Q: The target is the bacterial phosphohistidine phosphatase SixA.

Target sequence: MRLFIVQHGNALPKEVDPERGLSESGKQDVANVAAFLTRGNVQVEWIFHSGKKRAWETAELFRECLIGDGHFDERDGIAPLDPVVPVVKEIQNLSKDTMFVGHLPFVGKLVAHLITGNEDIGVVSFTPGTVVCLERDENEIWSVAWVVRPELLKSLN

Starting binder: SATEDDLDDLMDEEDVDDSPASEKKRYEELKKYVSTPEFDRAYEEYRRLRRANNAAVREGASERERERRNAEYRRARRNLIDVILRLQ

Backbone model:
Amino acid sequence: MRLFIVQHGNALPKEVDPERGLSESGKQDVANVAAFLTRGNVQVEWIFHSGKKRAWETAELFRECLIGDGHFDERDGIAPLDPVVPVVKEIQNLSKDTMFVGHLPFVGKLVAHLITGNEDIGVVSFTPGTVVCLERDENEIWSVAWVVRPELLKSLN
Amino acid sequence: SATEDDLDDLMDEEDVDDSPASEKKRYEELKKYVSTPEFDRAYEEYRRLRRANNAAVREGASERERERRNAEYRRARRNLIDVILRLQ
Repeated sequence: MRLFIVQHGNALPKEVDPERGLSESGKQDVANVAAFLTRGNVQVEWIFHSGKKRAWETAELFRECLIGDGHFDERDGIAPLDPVVPVVKEIQNLSKDTMFVGHLPFVGKLVAHLITGNEDIGVVSFTPGTVVCLERDENEIWSVAWVVRPELLKSLN
Repeated sequence: SATEDDLDDLMDEEDVDDSPASEKKRYEELKKYVSTPEFDRAYEEYRRLRRANNAAVREGASERERERRNAEYRRARRNLIDVILRLQ
């Protein structure tokens, strides 16, 4: 079973857009990552986002990775300062490949908790639009399968 | 070190919980990047103006007064971000 933990793309400052939607570069970065994952046949059965405009717009660009009967939903509990433990407990009962689109520090702490048992031991260097793929083995042990940052894809041209 | 996006997320007013617990969490996360008297002063000004801005509708403030409080709040928010980016 795989989890995909996503930091939203670069968002406009509050002074420019009160709802803090994605910037043009943020949209392009996320679209590039989504296209890359689609070419790699990454598929998910569920996409969750925090409901904040920047997270929702990021999740929409990953909708092409969603299987035909997959679910796309807003959810509570993944805002920047929300506690990770309730979501970790929900993940214990997940059986479907699932994407979470959220924010730092939450997404960093979630990955840290799943990998190390300590949310304060950072193991991934997130930038806006980063996707982390986690895999759970038969013994319920989580590992990082890969990380894609938009910056990696820019250098491929 | 924090990027501007990281700081914007931590100071996102769409998380409208002004409770002491939420304010403490935000302060402690920001303090991880910089802990100086200059930061403390900028944070307190941001906090004060954020509370005043959030209260404007509840207090029945005029449209002109709401615009003034919003402008003051946005300047204090921008100043806090700039202080953190400079001092970290």

A: All structures and binding effects here are computed, not measured.

Q: Briefly, what does E14H+D15E in the binder do to binding?

A: It impairs predicted binding. Both swaps sit in a binder loop, where D15 forms a salt bridge with target K52 and E14 grazes the same lysine. The variant cannot be placed reliably on the target. Removing one acid and lengthening the other may spoil the charge pairing, but their effects can't be separated.

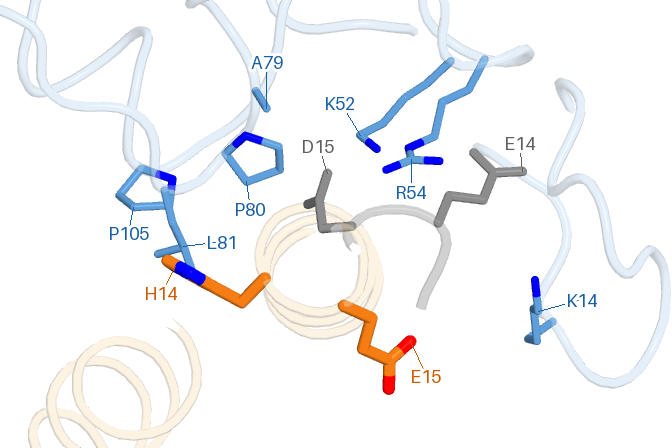
E14H+D15E is laid onto the earlier design's pose, with old side chains gray, new ones orange, and target residues including K14, K52 and R54 blue. Dashes in these pictures mark polar contacts in a single prediction; the description keeps to bonds found in a majority of the models.

Q: Does the D9Y variant retain less affinity than the baseline, which is still the starting binder?

A: Yes, it is predicted to retain less. D9, in the binder's first helix, hydrogen-bonds to target H8, rests against H8, P80 and H103, and forms salt bridges with R20 and R54. No dependable complex emerges with tyrosine, probably because a bulky, neutral ring cannot replace a small acid between two arginines.

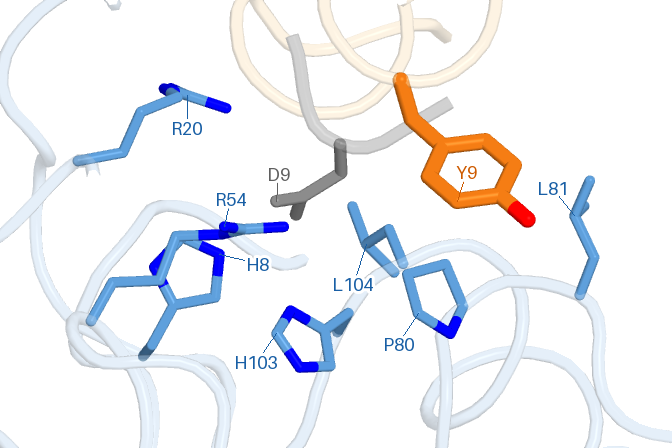
D9Y is shown with target H8, R20, R54, P80 and H103.

Q: Is it true that E4W would leave binding unaffected?

A: No, modelled binding drops. Binder E4, in the first helix, only brushes target P13, and the tryptophan variant's placement is uncertain. So faint a contact doesn't explain the loss.

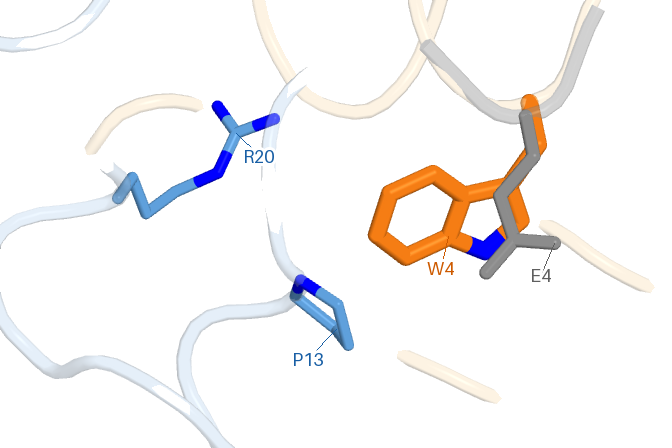
E4W appears with target P13 and R20.

Q: What about E13P and binding?

A: The swap is expected to impair it. In the binder's loop, E13 lies against target K14 and pairs with its charge. With proline, the binder has no clear position on the target. Proline removes the charge and restricts the backbone, and either could matter.

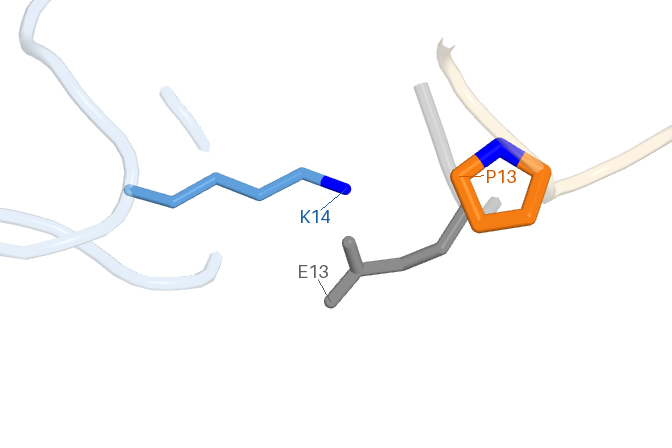
E13P is shown with target K14.

Q: Does D5N retain less affinity than the baseline?

A: No, it holds more in the prediction and becomes the baseline. In the binder's first helix, D5 hydrogen-bonds to target N10 and touches N10 and P128. Asparagine keeps the P128 contact and bonds instead to the backbone of target A11, while binder D12 gains a salt bridge with target K14. An amide can donate hydrogen bonds as well as accept them, which may suit this target loop.

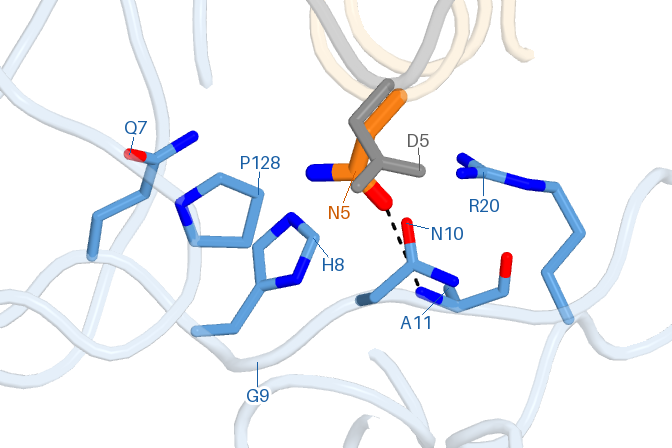
D5N is shown with target N10, A11 and P128.

Q: Would adding D8E leave binding unaffected?

A: No, computed binding rises, and the swap is carried forward. In the baseline, D8 of the binder's first helix simply rests against target R20. Glutamate keeps that contact, forms a salt bridge with R20 and reaches target P13. Its extra length seems to help the charges meet, despite bringing it near the target's acidic E15.

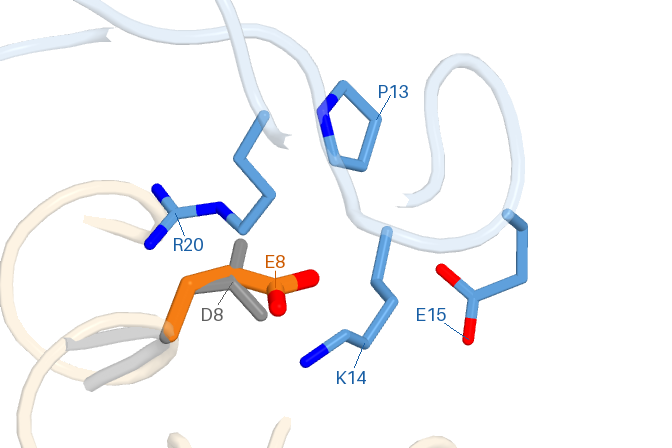
D8E appears with target P13, E15 and R20.

Q: In short, how does D6Y affect binding?

A: It greatly impairs predicted binding. D6, also in the binder's first helix, hydrogen-bonds to target Q7. Tyrosine instead leans on target L104 and P105, and binder D9 loses a hydrogen bond to target H103. The new hydrophobic contact apparently cannot make up for those polar ones.

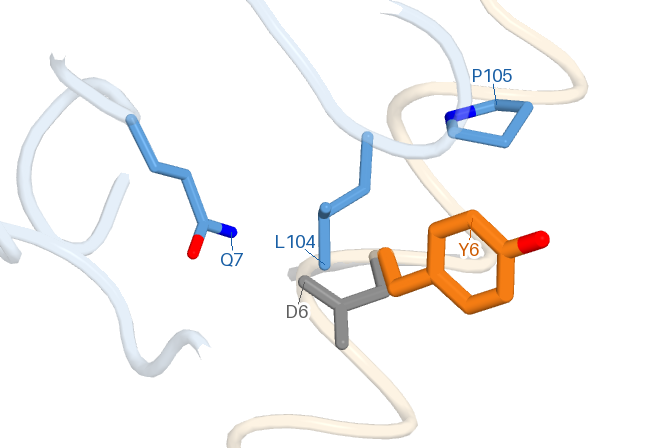
D6Y is shown with target Q7, L104 and P105.

Q: Does N5E+D9Q retain less affinity than the baseline?

A: Yes, far less is predicted. Baseline N5 bonds to the backbone of target A11, while binder D9 engages target H8, H103, R20 and R54. The variant yields no trustworthy arrangement to compare. Neutralizing the acid between the arginines is a plausible cause, but position 5 loses its amide at the same time.

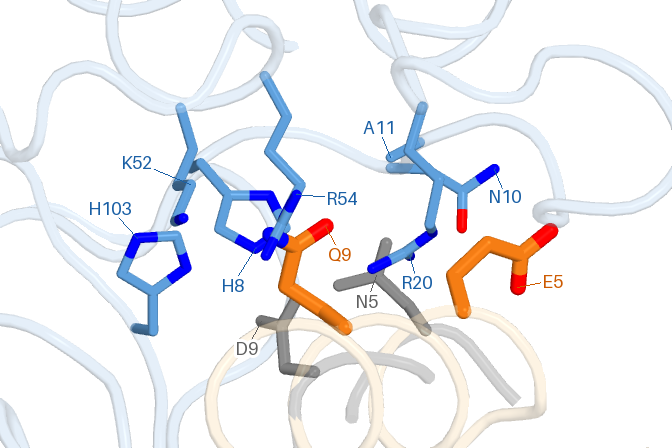
N5E+D9Q is laid onto the earlier design's pose, with target H8, A11, R20, R54 and H103.

Q: Is binding unaffected by N5Y+E14Q?

A: No, modelled binding drops sharply. The swaps replace the asparagine that bonds to target A11 with a large ring and neutralize a binder loop acid that pairs with target K52. Where this variant sits is unclear, so crowding, lost charge or both could be responsible.

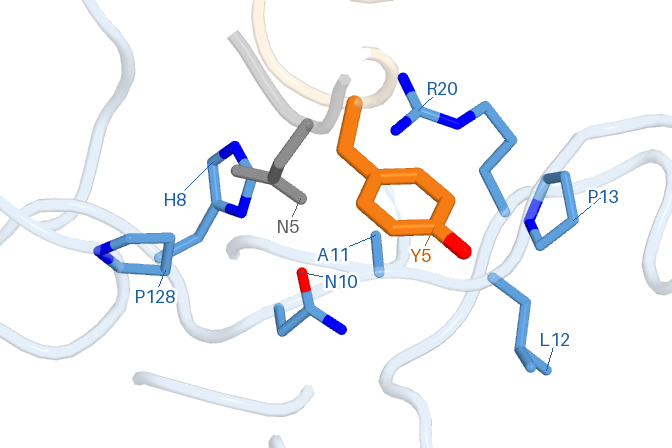
N5Y appears with target N10, A11 and P128.

Q: And N5I alone: what happens to binding?

A: It weakens in the prediction. Isoleucine nestles against target N10 and A11, but its side chain cannot make asparagine's hydrogen bond to the A11 backbone. Binder D9 also loses its bond to target H103. This suggests that position 5 needs suitable polar chemistry as well as fit.

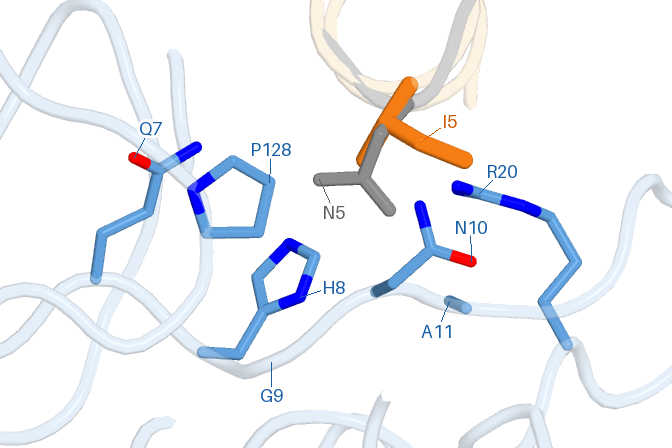
N5I is shown with target N10, A11 and P128.

Q: Does D6L hold less affinity than the baseline?

A: Yes, its computed affinity is lower. Leucine trades the hydrogen bond to target Q7 for contact with target L104, and a salt bridge gained between binder D12 and target K52 doesn't offset the change. As with tyrosine, giving up Q7 for the neighboring hydrophobic surface looks like a poor exchange.

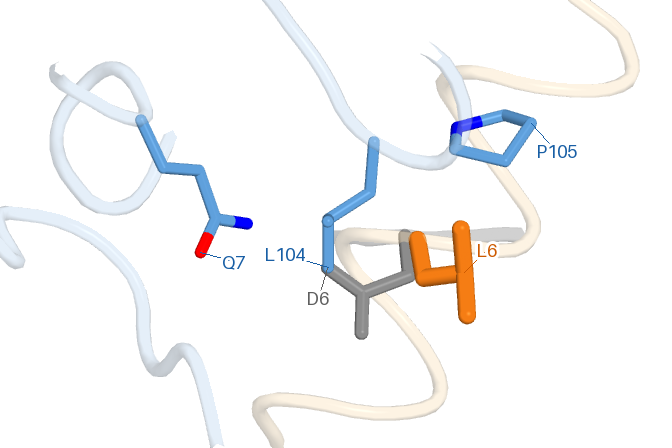
D6L appears with target Q7, L104 and P105.

Q: Is it true that R26Q+R74E would leave binding unchanged?

A: No, predicted binding rises greatly, and both swaps join the baseline. In the binder's fourth helix, R74 only skims target E15, whereas glutamate lies against target K14 and forms a salt bridge with it, despite the nearby negative charge of E15. Position 26, in the binder's second helix, hardly meets target L81 before or after. Elsewhere, binder D9 gains contact with target P80, and binder D12 switches its salt bridge from target K14 to K52. The new pairing at position 74 is the most visible explanation, but neither swap is assessed alone.

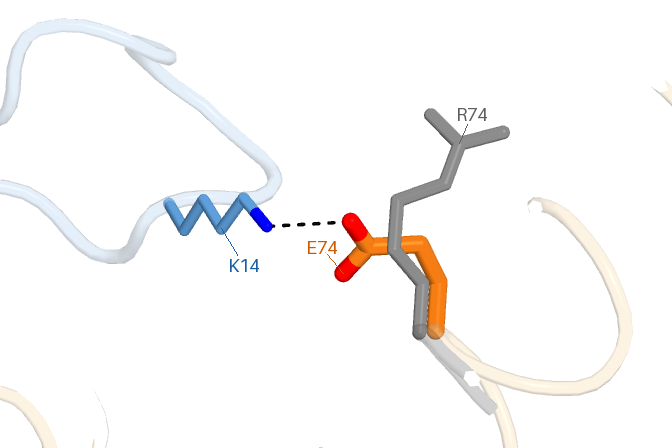
R74E is shown with target K14.

Q: Briefly, L10K and binding?

A: The swap impairs modelled binding. L10, in the binder's first helix, sits against target L81 and P105. Lysine keeps only P105, and although binder K25 picks up contact with L81, binder D9 loses its hydrogen bond to target H103. This nonpolar patch probably suits leucine better than a charged side chain.

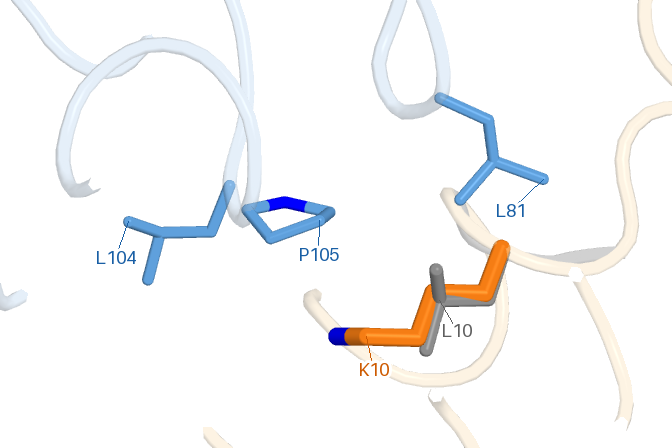
L10K appears with target L81, L104 and P105.

Q: Does D9A+K25R retain less affinity than the baseline?

A: Yes, it is expected to retain far less, and its bound position is unresolved. Alanine removes the carboxylate that engages target H8, H103, R20 and R54. Binder K25, in the second helix, only grazes target L81 and P83, and arginine preserves its charge. D9A is therefore the likelier cause, in keeping with D9Y, though the paired swaps leave that unproven.

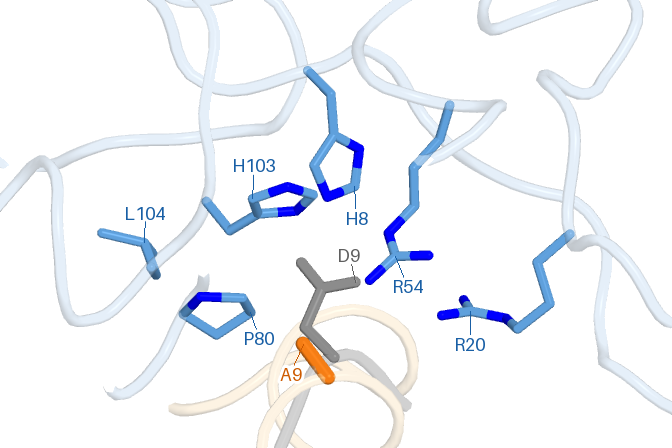
D9A is shown with target H8, R20, R54 and H103.

Q: Would E8Y leave binding as it is?

A: No, predicted binding drops. Tyrosine spreads across target P13, K14, E15 and R20 and hydrogen-bonds to E15, but gives up glutamate's salt bridge with R20. Binder E74 also loses its pairing with target K14, while binder R77 gains one with target E15. The lost charge pairs seem to matter more than the broader contact.

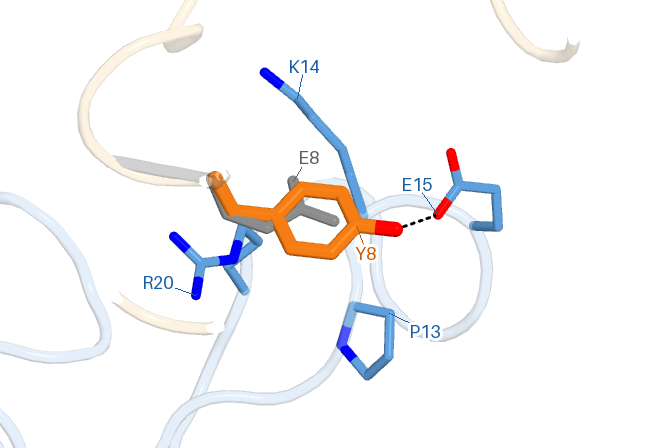
E8Y appears with target P13, K14, E15 and R20.

Q: Which design comes out best overall?

A: The one carrying D5N+D8E+R26Q+R74E. It is predicted to bind far better than the starting binder, with a confidently modelled interface.

Its sequence: SATENDLEDLMDEEDVDDSPASEKKQYEELKKYVSTPEFDRAYEEYRRLRRANNAAVREGASERERERRNAEYERARRNLIDVILRLQ

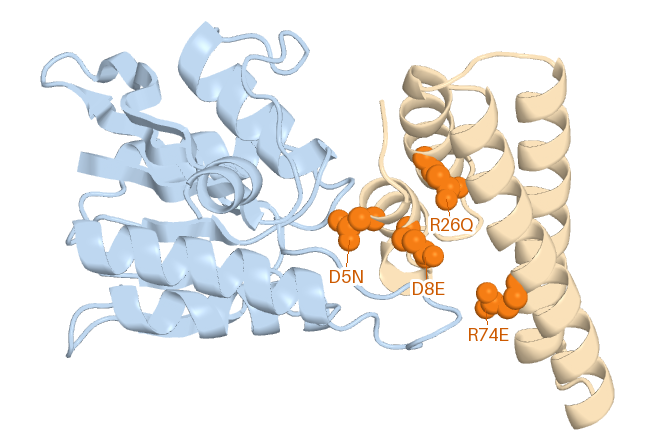
The whole final complex shows the target in pale blue and the binder in pale orange, with side chains that differ from the start as orange spheres.

Q: What does this target want from a binder?

A: The predictions favor an acidic face built around the binder's first helix. At its center, D9 supplies a short carboxylate to target H8, H103, R20 and R54. Around it, the binder does best with an amide at position 5 for the backbone of target A11, aspartate at 6 for target Q7, glutamate at 8 for target R20, and nonpolar leucine at 10 for target L81 and P105.

Beyond that helix, the favored design uses its loop acids at 12 to 15 to meet target K14, K52 and R54. Binder E74, favored together with Q26, also pairs with target K14. Binder E29 and R78 pair with target K109 and E15 respectively, though no variant tests them.

The predictions argue against removing the acid at 9, disturbing the acidic loop, placing tryptophan at 4 or lysine at 10, and trading the polar partnerships at 5, 6 and 8 for hydrophobic or aromatic bulk.